The target is an AAA domain-containing protein from Flavobacteriales.

Target sequence: MKAIGVNTFINKRFDTFAFDDAWKDSFGEPEKNFKMIVYGSSGNGKTEFSVKFAKYLATFGKVAYCSYEQGISKSLQDAIVRNNMEEVSGKVMFLSGGSLPDLIEYIRKSGSKIVIIDSLDYMKLTTEQFKVLIKTFPKKAFIIVAWSKNEAPKSQYGKDIEFMCDIKSYVENFRIKMPRSRFGGNKEFVIWNEGKTVKKNAQPSLFDTE

Starting minibinder: SSEDEDAALYADLSHEQSKEVKELFLRELERLGREHRALVASGKATPESLAAFEHDGELLERFFLAVDRADAKKRAQ

All structures and binding outcomes here are computed predictions, and none has been tested by experiment.

Adding Leu24Lys to the binder should make binding much weaker. In the starting design, our first baseline, Leu24 on the second helix rests against the target's Val132 and the side chains of Glu128 and Lys131. With lysine there, the binder has no reliable predicted placement. A likely reason is that a positive charge sits poorly between a greasy valine and another lysine.

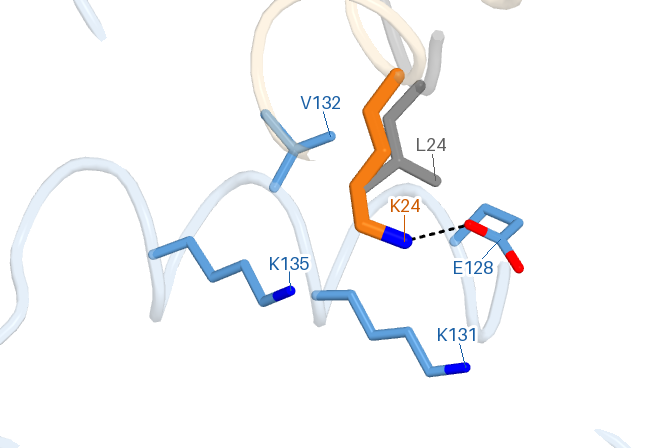
Leu24Lys beside Glu128, Lys131, Val132 and Lys135, with the old side chain in gray, the new one in orange and target residues in blue. These views use one predicted model apiece and draw its polar contacts as dashes; the text follows the consensus of the predictions, so the two can differ.

In the Asp56Ser variant, the predicted bond with the target is far weaker than in the baseline. Asp56, on the binder's third helix, hydrogen-bonds to the target's Ser99 and leans on Pro101, close to the like-charged Asp102. Serine removes that potential repulsion and keeps the hydrogen bond, but no longer reaches Pro101. The hydrogen bond alone appears not to be enough.

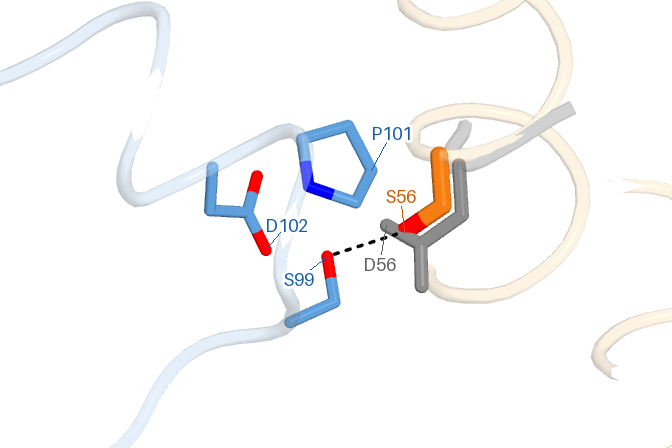
Asp56Ser near the target's Ser99, Pro101 and Asp102.

Computed affinity following Glu28Thr drops sharply from the baseline. Glu28 extends from the binder's second helix to touch the target's Leu100 and hydrogen-bond with Gln129. Threonine leaves the arrangement of the complex uncertain. It is probably too short to span that gap, and its branched shape is also less comfortable in a helix.

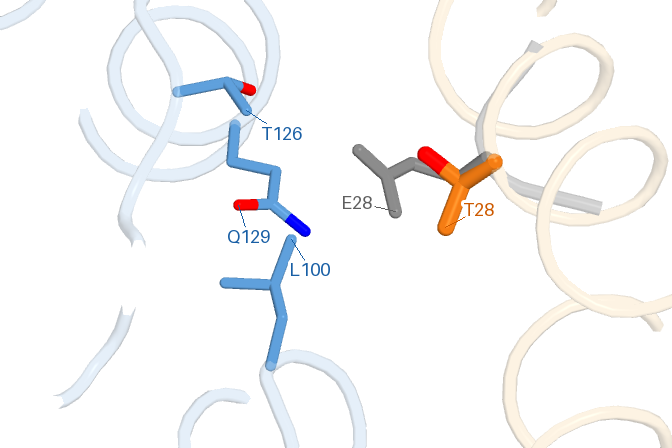
Glu28Thr with the target's Leu100, Thr126 and Gln129.

The Leu24Asn/Leu59Met variant is predicted to be a weaker binder than the baseline. The binder's Asn24 still meets the target's Val132 but loses Glu128 and Lys131. On the third helix, Met59 keeps leucine's contact with the target's Pro101 and also reaches Glu105. Putting a small polar group in place of Leu24 is a plausible cause, though the two substitutions cannot be judged separately.

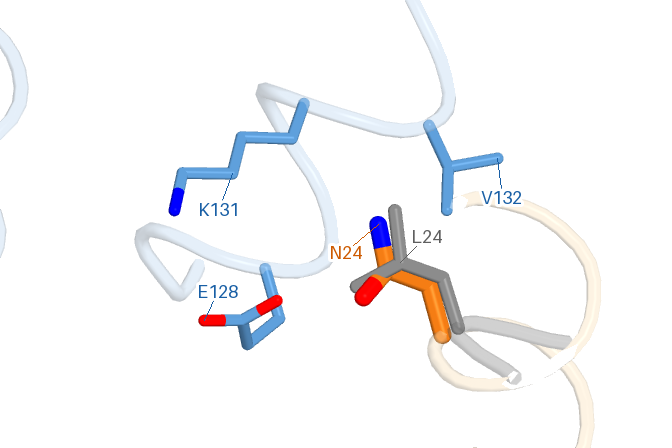
Leu24Asn next to the target's Glu128, Lys131 and Val132.

If Val21Ala is made, the binder is expected to bind much worse. Val21, on the second helix, lies against the target's Lys135, whose long hydrocarbon stem makes a good partner for a nonpolar group. Alanine holds no lasting contact. The binder also loses the salt bridge from its Glu5 to the target's Arg108 and the contact from its Phe25 to Ile104, suggesting that this valine helps seat a wider area.

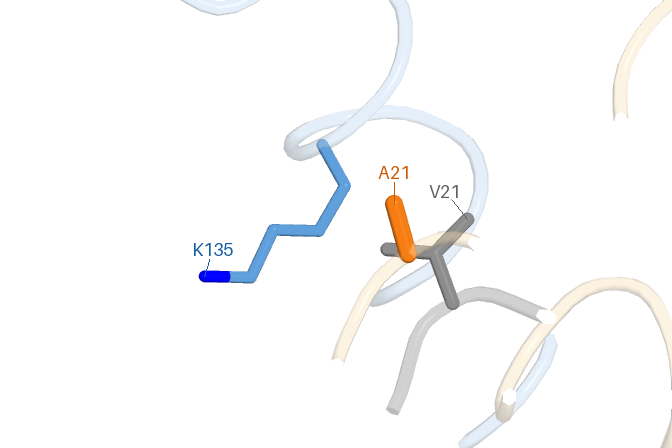
Val21Ala opposite the target's Lys135.

Adding Leu24Ile/Leu60Tyr should make binding tighter. The binder's Ile24 keeps the target's Glu128 and Val132 but lets go of Lys131. On the third helix, Tyr60 covers the target's Pro101 as leucine did, and the binder's Phe63 now joins it there, while Phe25 and Glu28 slip away from the target's Ile104 and Leu100. Aromatic rings often stack well against proline, which may explain the gain, but this candidate cannot divide the credit. Both substitutions enter the baseline.

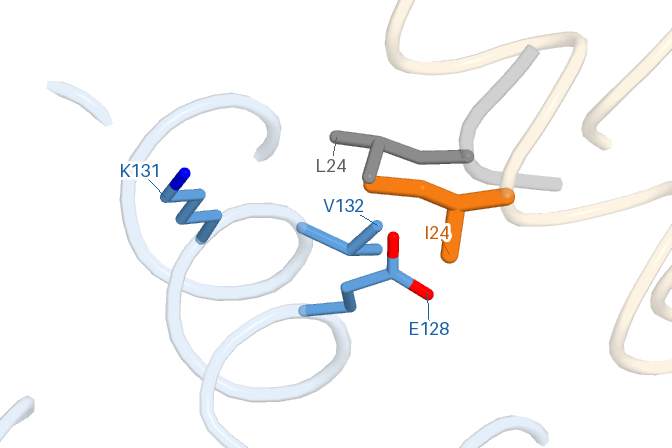
Leu24Ile among the target's Glu128, Lys131 and Val132.

In the Tyr60Phe variant, the modelled bond with the target is weaker than in the new baseline. Phenylalanine keeps the contact with the target's Pro101 and even adds Leu100, so the contacts do not account for the decline. Tyrosine's hydroxyl makes no predicted hydrogen bond to the target, although it might suit a partly water-exposed position.

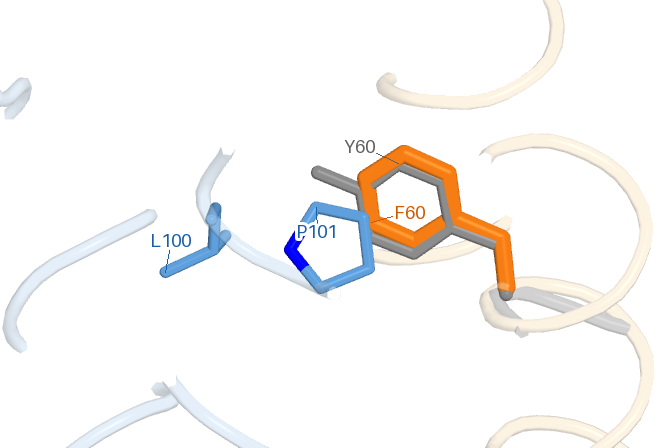
Tyr60Phe alongside the target's Leu100 and Pro101.

Predicted affinity following Leu9Asp/Tyr60Phe decreases relative to the baseline. Leu9, on the binder's first helix, touches the target's Arg108, Thr136 and Phe137. Aspartate keeps only Arg108, with which it forms a salt bridge, and Phe60 stays on the target's Pro101. Nearby, the binder's Tyr10 moves from Thr136 to Arg108 and its Asp12 pairs with Lys139. Tyr60Phe was already unfavorable alone, so the loss cannot be pinned on Asp9.

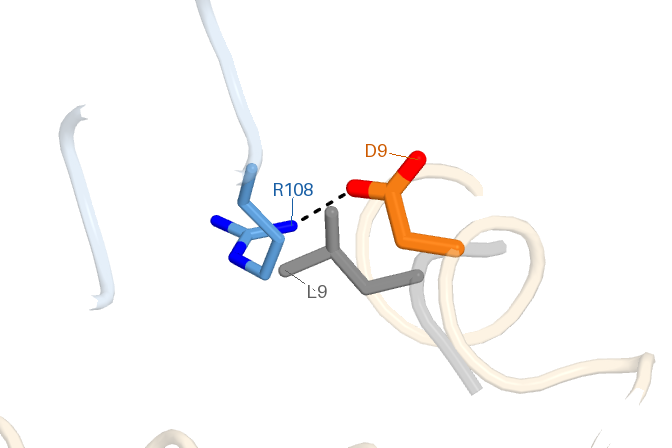
Leu9Asp by the target's Arg108, with the old binder overlaid on the new pose.

The Asp6Gln/Tyr60Gly variant is computed to be a far weaker binder than the baseline. Asp6, on the binder's first helix, forms a salt bridge with the target's Arg108, which neutral glutamine cannot reproduce. Glycine removes the ring that covers the target's Pro101 and tends to loosen helices. No dependable docking emerges, and either substitution could be responsible.

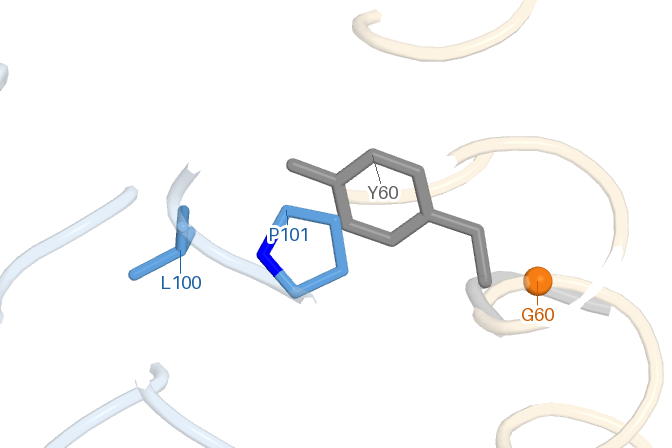
Tyr60Gly near the target's Leu100 and Pro101, with the variant overlaid on the earlier design's pose.

If Asp56Leu is made, the binder should bind much worse. Leucine only grazes the target's Ser99, Pro101 and Asp102, giving up both aspartate's hydrogen bond and its firm contact with the proline. The binder's Gln17 and Phe25 pick up contacts with the target's Lys135 and Ile104, but these apparently do not compensate. As with serine, removing the negative charge near Asp102 brings no net benefit.

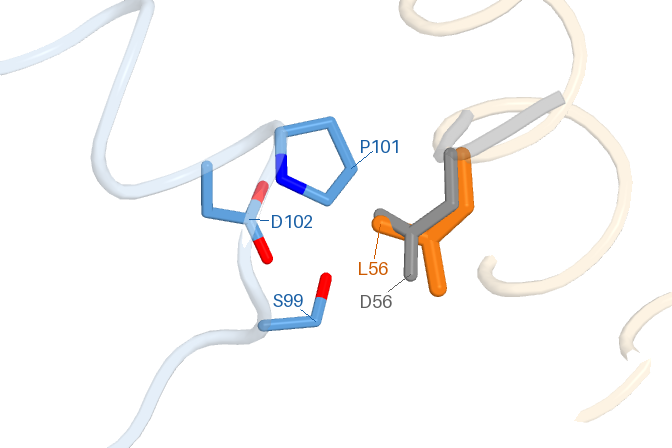
Asp56Leu facing the target's Ser99, Pro101 and Asp102.

Adding Ile24Leu should make binding tighter. Isoleucine touches the target's Glu128 and Val132, whereas the restored leucine lies against Lys131, Val132 and Lys135. Leucine branches farther from the backbone, which may let it fit better between the two lysine stems. The binder's Leu13 and Glu20 also settle against the target's Pro138 and Lys135, while its Leu9 leaves Thr136 and Phe137. This becomes the baseline. It differs from the start only by Leu60Tyr, so the earlier gain can be credited to the tyrosine.

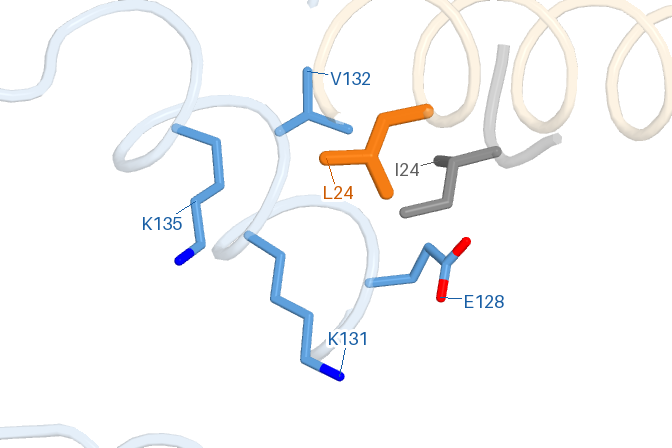
Ile24Leu with the target's Glu128, Lys131, Val132 and Lys135.

In the Leu24Gln/Phe63His variant, the predicted bond with the target is much weaker than in the baseline. The binder's Gln24 keeps the target's Val132 and Lys135 but loses Lys131, and the salt bridge from its Arg27 to Glu128 disappears. On the third helix, Phe63 lies across the target's Pro101, Ile104 and Glu105. Histidine keeps the latter two and instead hydrogen-bonds to the proline's backbone. Both substitutions make a nonpolar position polar, and the result echoes the earlier trouble at position 24 without isolating it.

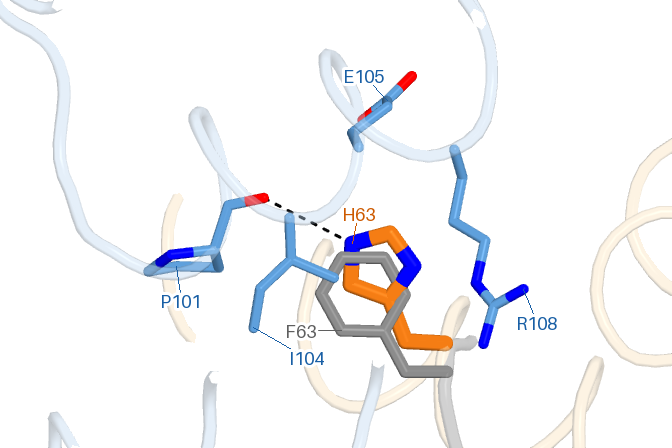
Phe63His beside the target's Pro101, Ile104, Glu105 and Arg108.

Modelled affinity following Leu9Asp/Phe63His stays about level with the baseline, which is retained. The binder's Leu9 now touches only the target's Arg108, so aspartate gives up little and adds a salt bridge. His63 makes the same contacts as in the previous candidate. That points to Gln24 as the likelier cause of that candidate's decline, although Asp9 could be masking a cost of histidine here.

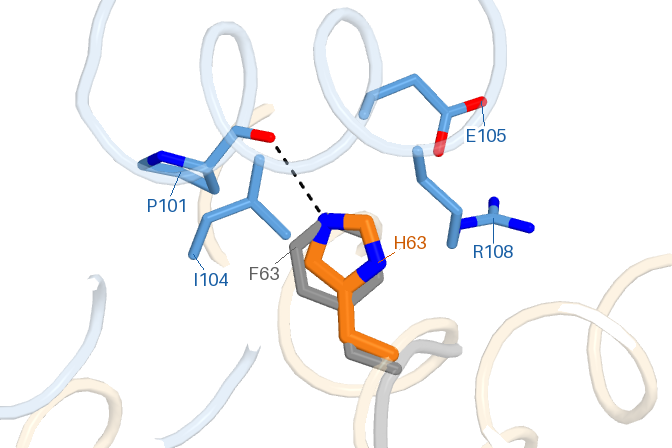
Phe63His with the target's Pro101, Ile104, Glu105 and Arg108.

The Asp56Leu variant, now with Leu24 restored, is again predicted to be a far weaker binder than the baseline. This time leucine does sit against the target's Ser99 and Pro101, but it cannot make the hydrogen bond. Serine kept that bond and lost the proline, so together the variants suggest that binder position 56 needs both interactions.

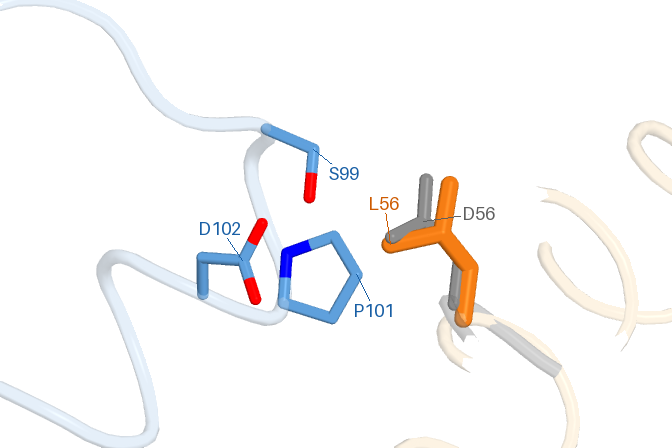
Asp56Leu against the target's Ser99, Pro101 and Asp102.

If Glu20Lys is made, the binder is expected to bind about equally well. Glu20, on the second helix, touches the target's Lys135 and forms a salt bridge with it, while lysine makes no persistent contact. Perhaps the bridge is exposed to water and worth little, and the flexible lysine can simply turn away. The baseline is unchanged.

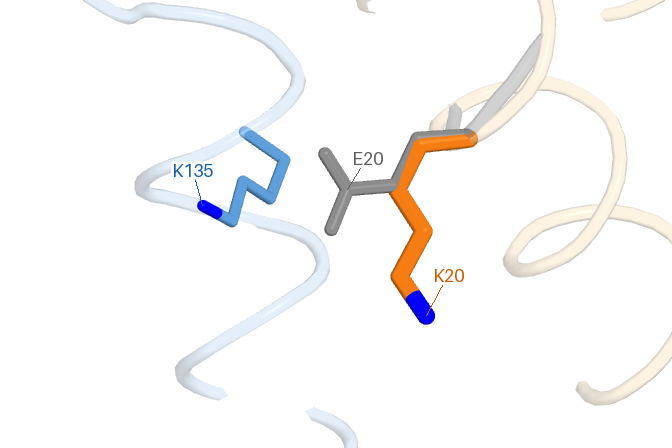
Glu20Lys near the target's Lys135.

The best design overall carries just Leu60Tyr. Its modelled interface is confident, and it is predicted to bind far better than the starting design.

Final sequence: SSEDEDAALYADLSHEQSKEVKELFLRELERLGREHRALVASGKATPESLAAFEHDGELYERFFLAVDRADAKKRAQ

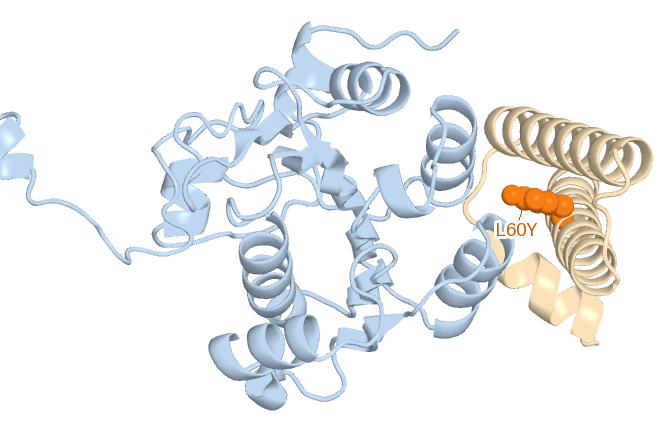
The final complex, with the target in pale blue, the binder in pale orange and the side chain that differs from the start as orange spheres.

The predictions favor a binder that covers two neighboring patches on this target. Around the target's Pro101, they prefer tyrosine at binder position 60 over leucine or phenylalanine, with Leu59 and Phe63 alongside. Position 56 does best with aspartate, which both hydrogen-bonds to the target's Ser99 and touches Pro101. Serine and leucine are poor replacements, even though they remove a like charge near Asp102.

Around the target's Lys131, Val132 and Lys135, the predictions favor nonpolar side chains with enough reach: leucine at binder position 24, ahead of isoleucine, and valine rather than alanine at 21. Every candidate with a charged or polar residue at 24 fares worse. Position 28 favors a long glutamate that reaches the target's Gln129 over a short threonine.

There is more freedom elsewhere, since the binder's Glu20 can reverse its charge, and Asp9 and His63 are tolerated together. The modelled interface gains little from simply matching charges, and is best served by preserving the close fit over the target's proline, valine and lysine stems, along with the hydrogen bonds beside them.